User: The target is an HNH endonuclease family protein from Streptomyces.

Target sequence: MTQDGQCRATVGSWRSAYDGAVLDAASKVDIDHVVPLKEAWRSGASQWTTADRRAFANDLAHSQLIAVSAHSNRAKSDRDPSDWQPDLASYRCTYARAWISVKHAYALTTDEEERAALTGMLATCA

Starting nanobody: QVQLQESGGGLVQAGGSLRLSCAASGSLSSLYTMGWYRQAPGKQREFVAISGSVINNYAGSVKGRFTISRDNAKNTVYLQMNSLEPEDTAVYYCNVDDGLIQYWGQGTQVTVSA

A model of the two together, with the target as the first chain:
């Protein structure tokens, strides 16, 4: 995979973590927020400054940004784990850990259905 | 299991201040938040403040008046409550949340008189 100095591919192919799809064009790739911006809004971000929301949206340090197929990103939309999980079962442990890590860092709340789904996904961690 | 010990509640006049503290002990994961919720008579328990590793989060009704802080070495969270109003009267509950399980304290009463 060849990069042009930006955080995305310009030539080559790569495998999308959410659905295992092999992608050969940048137009098929989205940058996903693991915890969607609308979910953050519903769980506490409505009280943040604009600067804090921008920092959340662009955070590279807490596994919040991932390059995935546009198809899987559109299917995920703004859903939490109780409504949508990665199709690729081998990624579910990583996804749940990323979700919890982001919500912990940014003091966002988690509801009971979300917790149940996260528990199920973490059971796949070896 | 996790055990929570709250302190600092009481009766105070409007405009006054109180500081709540909550110490957590027991088997805690490395990733957990500590925070405060409250429940006024006849109302549902509501979020007050949560301490996160990057940012702290506050309910709109308390932002600017309440400050949450955390001493990780002691597994203790504090809530400094300034400019108290009668509407702040409630039982305040300490919360520890590891993303999967929430742990709750017994609650401490805060009463703000006019």
């Amino acid at each position: 995979m060849t990069q042009d100095g930006q955080c995305r591919a310009t030539v080559g192919s790569w495998r999308s973590a959410y659905d295992g799809a092999v992608l050969d064009a940048a137009s098929k790739v989205d940058i996903d927020h693991v915890v969607p911006l609308k979910e953050a809004w519903r769980s506490g971000a409505s009280q943040w400054t604009t600067a804090d929301r921008r920092a959340f949206a662009n955070d590279l340090a807490h596994s919040q940004l991932i390059a995935v197929s546009a198809h899987s990103n559109r299917a995920k939309s703004d859903r939490d784990p109780s409504d949508w999980q990665p199709d690729l079962a081998s990624y579910r442990c990583t996804y749940a850990r990323a979700w919890i890590s982001v919500k912990h860092a940014y003091a966002l709340t988690t509801d009971e259905e979300e917790r149940a789904a996260l528990t199920g996904m973490l059971a796949t961690c070896a | 299991q996790v055990q929570l010990q709250e302190s600092g509640g009481g009766l105070v006049q409007a405009g006054g201040s109180l500081r709540l503290s909550c110490a957590a002990s027991g088997s805690l994961s490395s990733l957990y938040t500590m925070g405060w919720y409250r429940q006024a008579p006849g109302k549902q328990r509501e979020f007050v403040a949560i301490s996160g590793s990057v940012i702290n989060n506050y309910a709109g009704s308390v932002k600017g008046r309440f400050t949450i802080s955390r001493d990780n070495a002691k597994n203790t969270v504090y809530l400094q409550m300034n400019s108290l109003e009668p509407e702040d009267t409630a039982v305040y509950y300490c919360n520890v949340d590891d993303g999967l399980i929430q742990y709750w304290g017994q609650g401490t009463q805060v009463t703000v008189s006019a």

Advisor: Every structure and effect on binding here is a computed prediction, not a measurement.

User: Numbering each chain sequentially, what happens when the binder swaps threonine 33 to serine, glycine 52 to serine, isoleucine 55 to methionine and isoleucine 101 to valine?

Advisor: This mutant is predicted to destabilize the complex greatly. Originally, Thr33 rests on target His104, and Ile55 on target Trp48, Asp52 and Tyr106. The mutant has no reliable pose, so the cause is unclear.

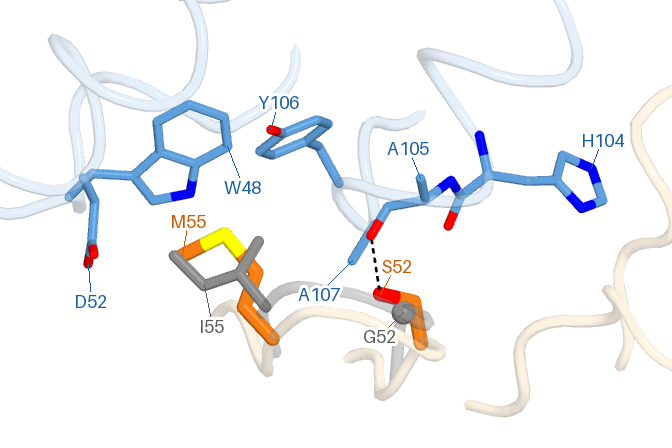
Swaps to Met55 and Ser52 near target Trp48 and Tyr106, with old side chains gray, new ones orange and target residues blue. In every panel, a dashed line is a polar contact in that particular model; some don't hold up in repeat predictions, and the text doesn't count them.

User: What about isoleucine 50 to tryptophan, serine 53 to methionine, tyrosine 58 to histidine and glycine 99 to aspartate?

Advisor: Strong destabilization is predicted, with no dependable pose. Ile50 lies against target Ala107, where tryptophan may be too bulky.

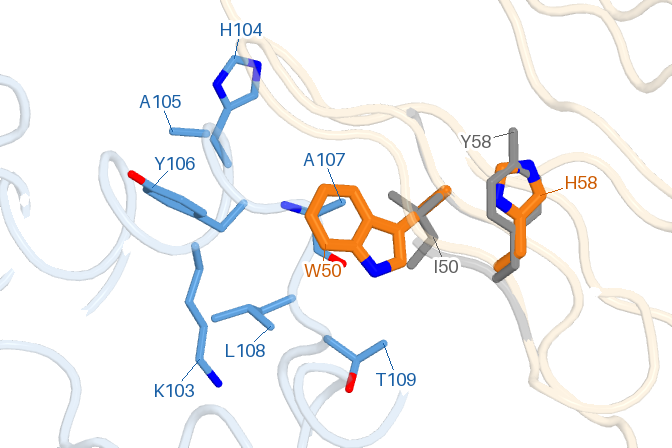
Swaps to Trp50 and His58, overlaid on the earlier pose near target Ala107.

User: And tyrosine 32 to isoleucine with threonine 33 to aspartate?

Advisor: The pair is predicted to destabilize the complex sharply. Both original CDR1 residues contact target His104. Burying a charge there could be costly, though the mutant's placement is uncertain.

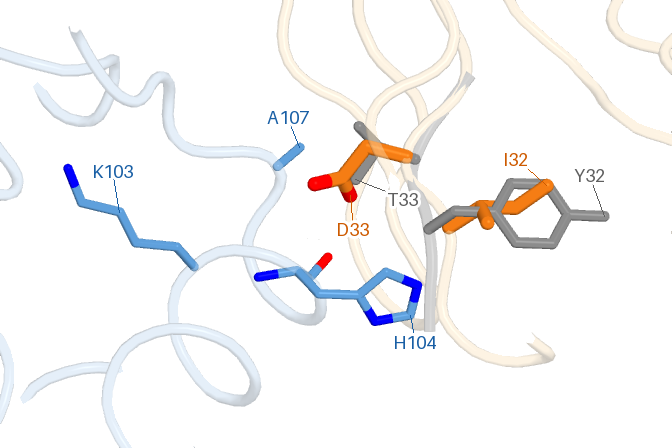
Swaps to Asp33 and Ile32, overlaid on the earlier pose near target His104.

User: Tyrosine 32 to phenylalanine with glycine 99 to leucine?

Advisor: This is predicted to stabilize the complex and becomes the template for further swaps. Position 32 loses its backbone hydrogen bond to target His104, while Leu99 grazes target Arg97, Ile100 and Leu122. Binder Leu31 trades target His104 for Arg97, and binder Gln102 leaves target Arg115. These mixed changes do not clearly explain the gain.

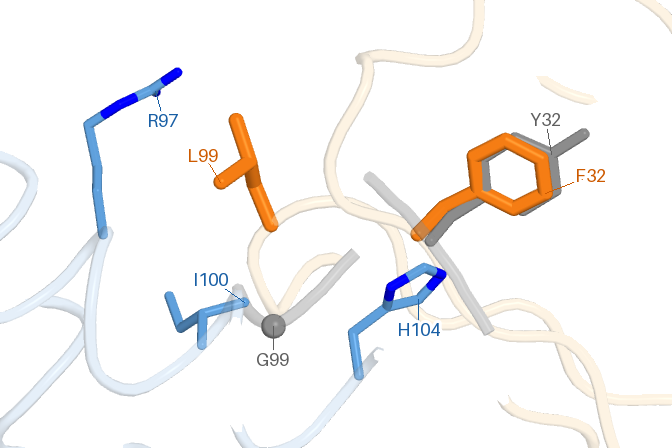
Swaps to Leu99 and Phe32 near target Arg97, Ile100 and His104, with the old binder overlaid on the new pose.

User: Phenylalanine 32 back to tyrosine, with tyrosine 58 to phenylalanine?

Advisor: Predicted stability is essentially unchanged, so the template stays. Either ring at 32 only brushes target His104, and position 58 loses a backbone hydrogen bond to target Gln47. Neither hydroxyl seems important.

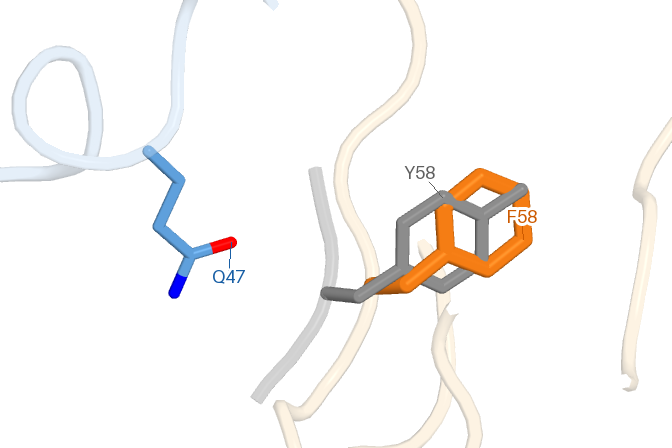
The swap to Phe58 beside target Gln47.

User: How about leucine 31 to methionine and leucine 100 to serine?

Advisor: Together they are predicted to stabilize the complex, and both enter the template. Flexible Met31 keeps target Arg97 and Ser101 and adds Ile100. The smaller Ser100 releases target Ile100 and Leu122 but keeps Arg115 and Leu118, while binder Gln102 regains target Arg115. CDR1 may be taking over a hydrophobic contact from CDR3.

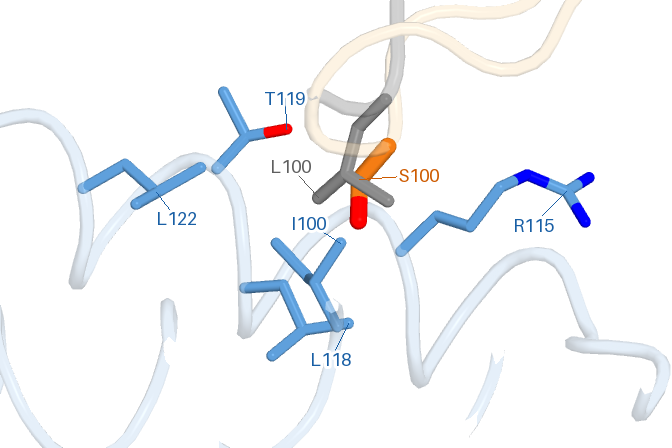
The swap to Ser100 near target Ile100, Arg115, Leu118 and Leu122.

User: Serine 53 to aspartate, with serine 100 back to leucine?

Advisor: The prediction is a less stable complex. Asp53 keeps the backbone bond to target Ala105, and Leu100 regains target Ile100. However, binder Phe47 and Ile50 lose target Thr109, and binder Gln102 loses target Arg115, which may outweigh the gains.

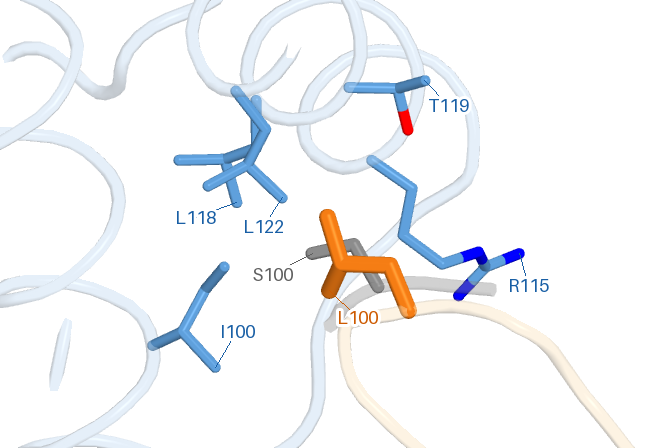
The swap to Leu100 near target Ile100, Arg115 and Leu118.

User: Isoleucine 50 to histidine, isoleucine 55 to tyrosine, tyrosine 58 to serine and glutamine 102 to aspartate?

Advisor: These are predicted to destabilize the complex severely. No trustworthy pose emerges, but rings may fit poorly where Ile50 meets target Ala107 and Thr109, and Ile55 meets target Tyr106.

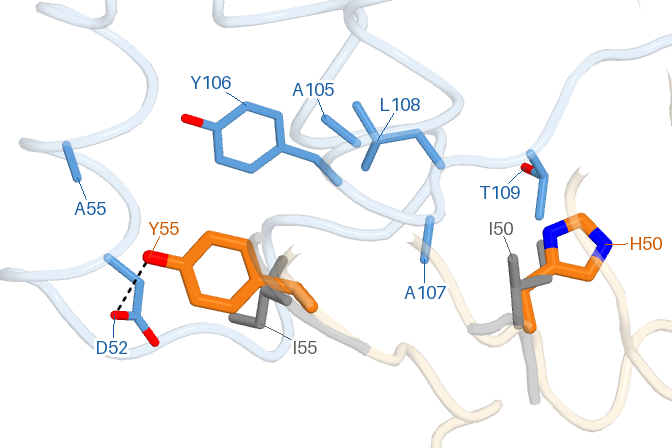
Swaps to Tyr55 and His50 near target Tyr106, Ala107 and Thr109.

User: Serine 53 to glutamine plus valine 54 to lysine?

Advisor: A large loss of stability is predicted, and the pose is unresolved. Both original residues hydrogen-bond to target Ala105, backbone to backbone, and longer side chains might disturb that close approach.

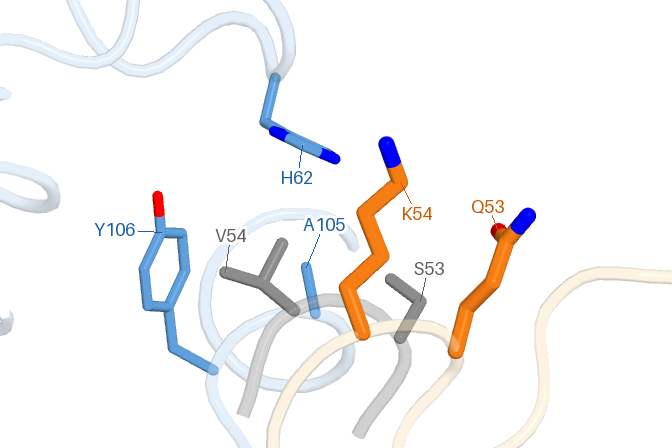
Swaps to Lys54 and Gln53, overlaid on the earlier pose near target Ala105 and Tyr106.

User: Phenylalanine 32 to tryptophan and serine 51 to glycine?

Advisor: This mutant is predicted to destabilize the complex heavily and cannot be placed reliably. Both original residues only skim target His104, so the contacts leave the drop unexplained.

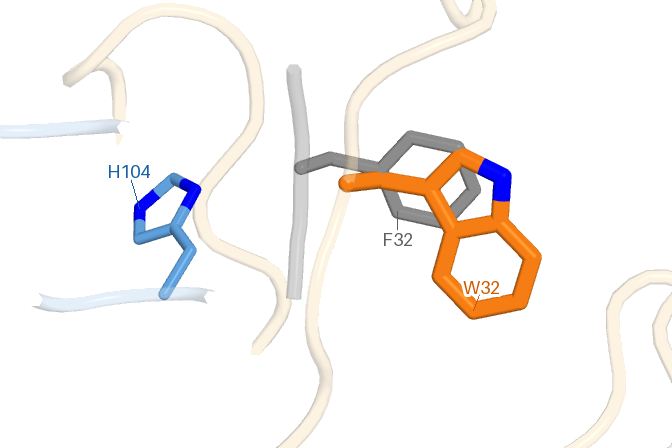
The swap to Trp32, overlaid on the earlier pose near target His104.

User: What of threonine 33 to valine, isoleucine 55 to arginine, tyrosine 58 to phenylalanine and aspartate 98 to glutamate?

Advisor: The set is predicted to stabilize the complex, and all four join the template. Arg55 retains the packing on target Trp48, Asp52 and Tyr106 and the backbone bond to Ala105, adding a salt bridge to Asp52. Its long stem and positive tip plausibly suit this aromatic, acidic patch, though no mutant isolates it. Val33 still rests on target His104, Phe58 grazes target Gln47, and Glu98 makes no lasting contact.

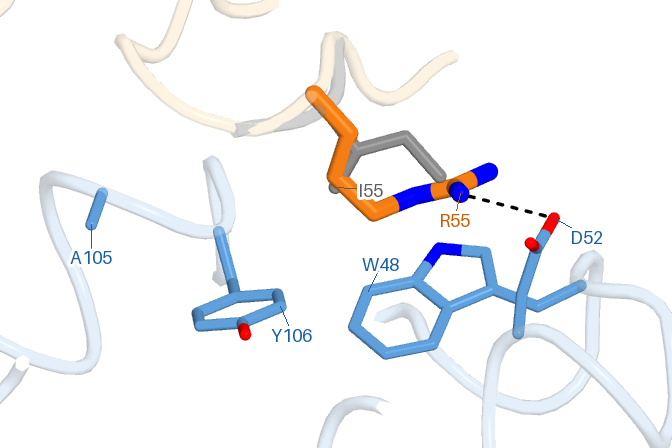
The swap to Arg55 among target Trp48, Asp52, Ala105 and Tyr106.

User: Asparagine 57 to tyrosine, leucine 99 to phenylalanine, serine 100 to leucine and isoleucine 101 to tryptophan?

Advisor: Predicted stability falls steeply, leaving no credible pose. Asn57 sits against target Gly44 and hydrogen-bonds to the backbone of target Ala107. Tyrosine may not fit there, but all four swaps add bulk.

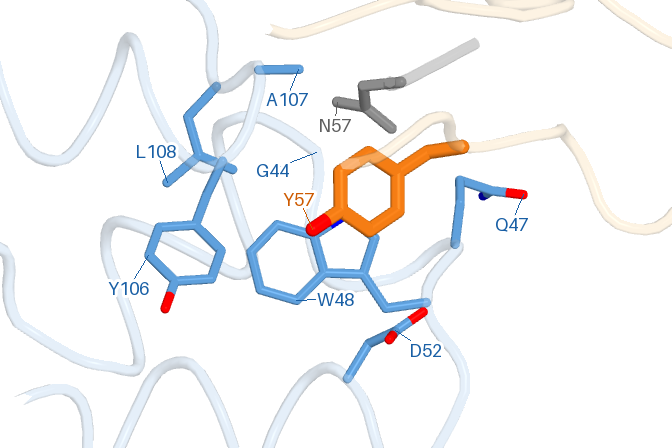
The swap to Tyr57 near target Gly44 and Ala107.

User: Isoleucine 50 to tryptophan with isoleucine 101 to valine?

Advisor: They are predicted to destabilize the complex greatly. Trp50 keeps target Ala107 and Thr109 and adds Leu108, while Val101 loses a faint contact with target Thr119. The contacts do not explain the result, though the large ring may strain the fit.

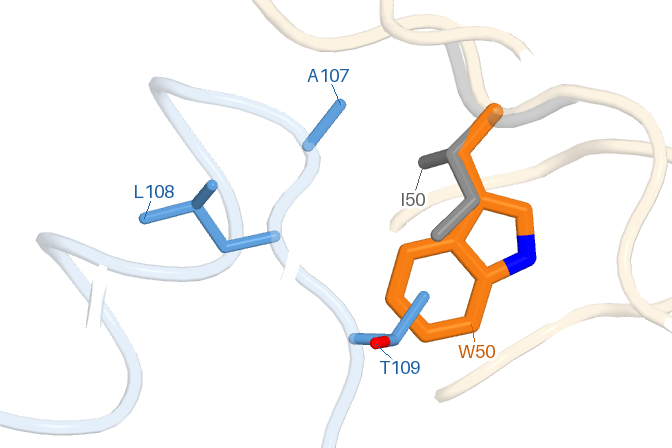
The swap to Trp50 beside target Ala107, Leu108 and Thr109.

User: Phenylalanine 32 to asparagine, asparagine 57 to leucine, aspartate 97 to leucine and isoleucine 101 to methionine?

Advisor: Severe destabilization is expected, with no settled pose. Leucine side chains cannot replace the hydrogen bonds from Asn57 to target Ala107 or from Asp97 to target His104, which may contribute.

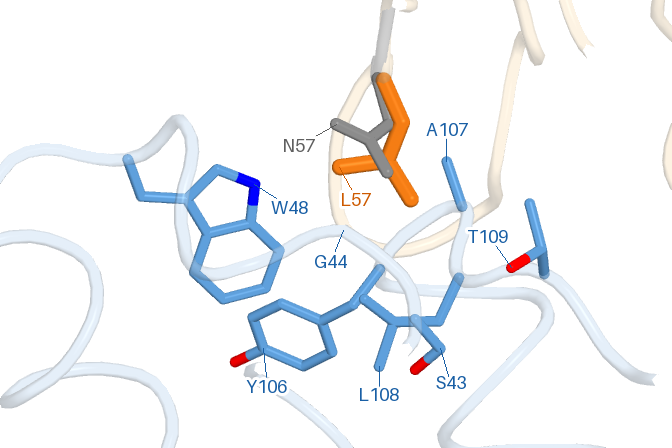
The swap to Leu57, overlaid on the earlier pose near target Gly44 and Ala107.

User: Phenylalanine 32 to glutamine and asparagine 57 to phenylalanine?

Advisor: The complex is predicted to be far less stable, and its geometry is uncertain. Losing the Asn57 bond to target Ala107 is again plausible, though position 32 could share responsibility.

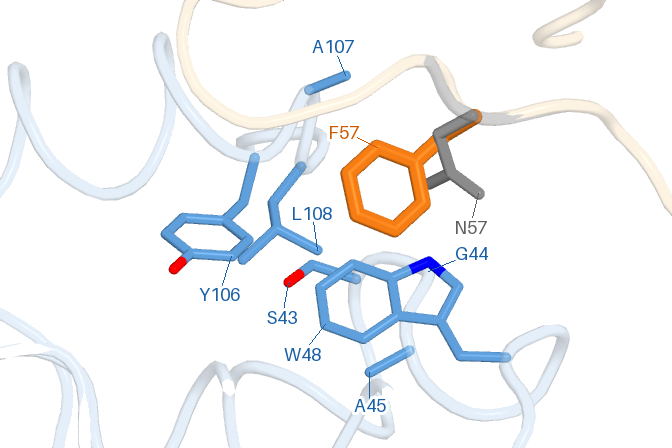
The swap to Phe57, overlaid on the earlier pose near target Gly44 and Ala107.

User: Aspartate 97 to serine with glutamine 102 to histidine?

Advisor: This is predicted to destabilize the complex. Ser97 still bonds to target His104, and His102 still meets target Arg115. Binder Ser100 loses that arginine, while new hydrogen bonds reach target Gly44 and Thr119. Removing negative charge near target Arg115 might matter, but the contacts are inconclusive.

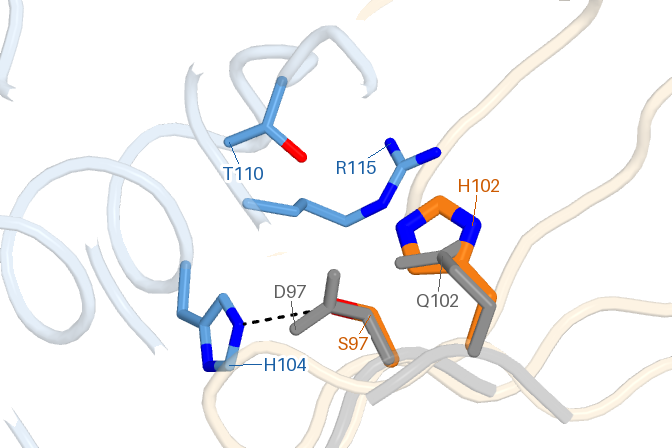
Swaps to Ser97 and His102 near target His104 and Arg115.

User: Valine 33 to serine and valine 54 to proline?

Advisor: Major destabilization is predicted, without a clear pose. Proline lacks an amide hydrogen and restricts the backbone, possibly disrupting Val54's pairing with target Ala105. Serine also offers target His104 less packing surface.

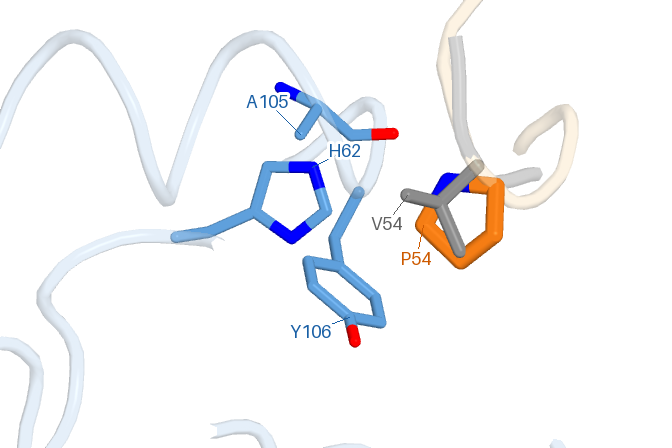
The swap to Pro54, overlaid on the earlier pose near target Ala105 and Tyr106.

User: Phenylalanine 32 to tyrosine, glycine 52 to proline, serine 53 to leucine and arginine 55 to leucine?

Advisor: These are predicted to destabilize the complex strongly, leaving its arrangement unclear. Leu55 cannot form the salt bridge to target Asp52, and proline may distort CDR2 beside target Ala105.

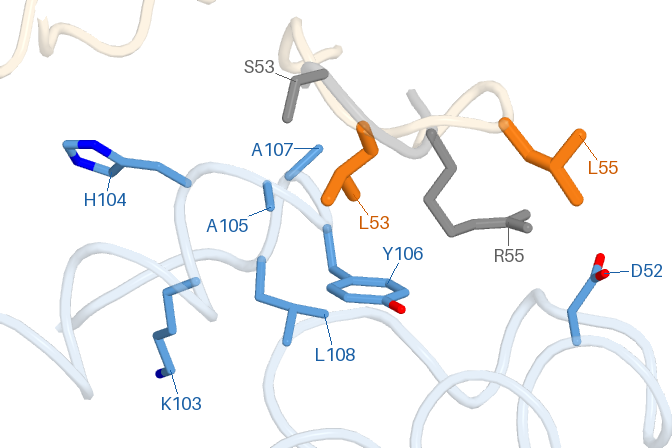
Swaps to Leu55 and Leu53, overlaid on the earlier pose near target Asp52 and Ala105.

User: Which design is best overall?

Advisor: The template carrying Met31, Phe32, Val33, Arg55, Phe58, Glu98, Leu99 and Ser100: QVQLQESGGGLVQAGGSLRLSCAASGSLSSMFVMGWYRQAPGKQREFVAISGSVRNNFAGSVKGRFTISRDNAKNTVYLQMNSLEPEDTAVYYCNVDELSIQYWGQGTQVTVSA

Its complex is predicted to be far more stable than the starting one, with moderate confidence in the interface.

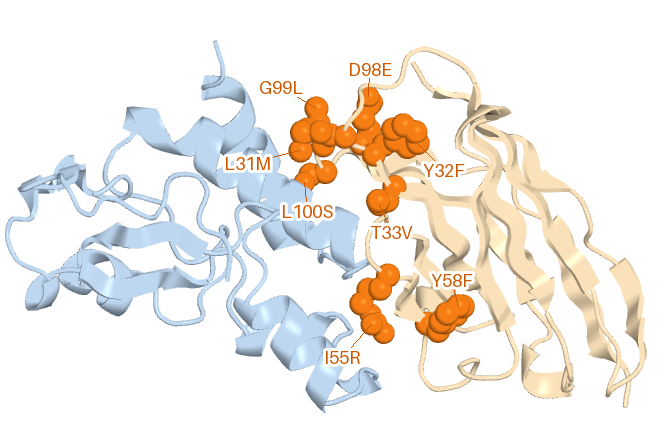
The final complex, with the target pale blue, the binder pale orange and side chains changed from the start as orange spheres.

User: What does this target want from a binder?

Advisor: The predictions favor a CDR2 whose backbone at 53 to 55 pairs with target Ala105, keeping compact Gly52, Ser53 and Val54. Alongside, they favor a long, positive Arg55 for target Trp48, Asp52 and Tyr106, a small, polar Asn57 for the backbone of target Ala107, and a medium hydrophobic Ile50 for target Ala107 and Thr109.

In CDR1, they favor flexible Met31 against target Arg97, Ile100 and Ser101, and branched valine or threonine at 33 against target His104. In CDR3, they favor acidic Asp97 by target His104, with small Ser100 and polar Gln102 on target Arg115.

They disfavor rings at binder positions 50 and 57, proline in CDR2, and serine or aspartate at 33. Because every mutant combines swaps, these individual preferences remain inferences.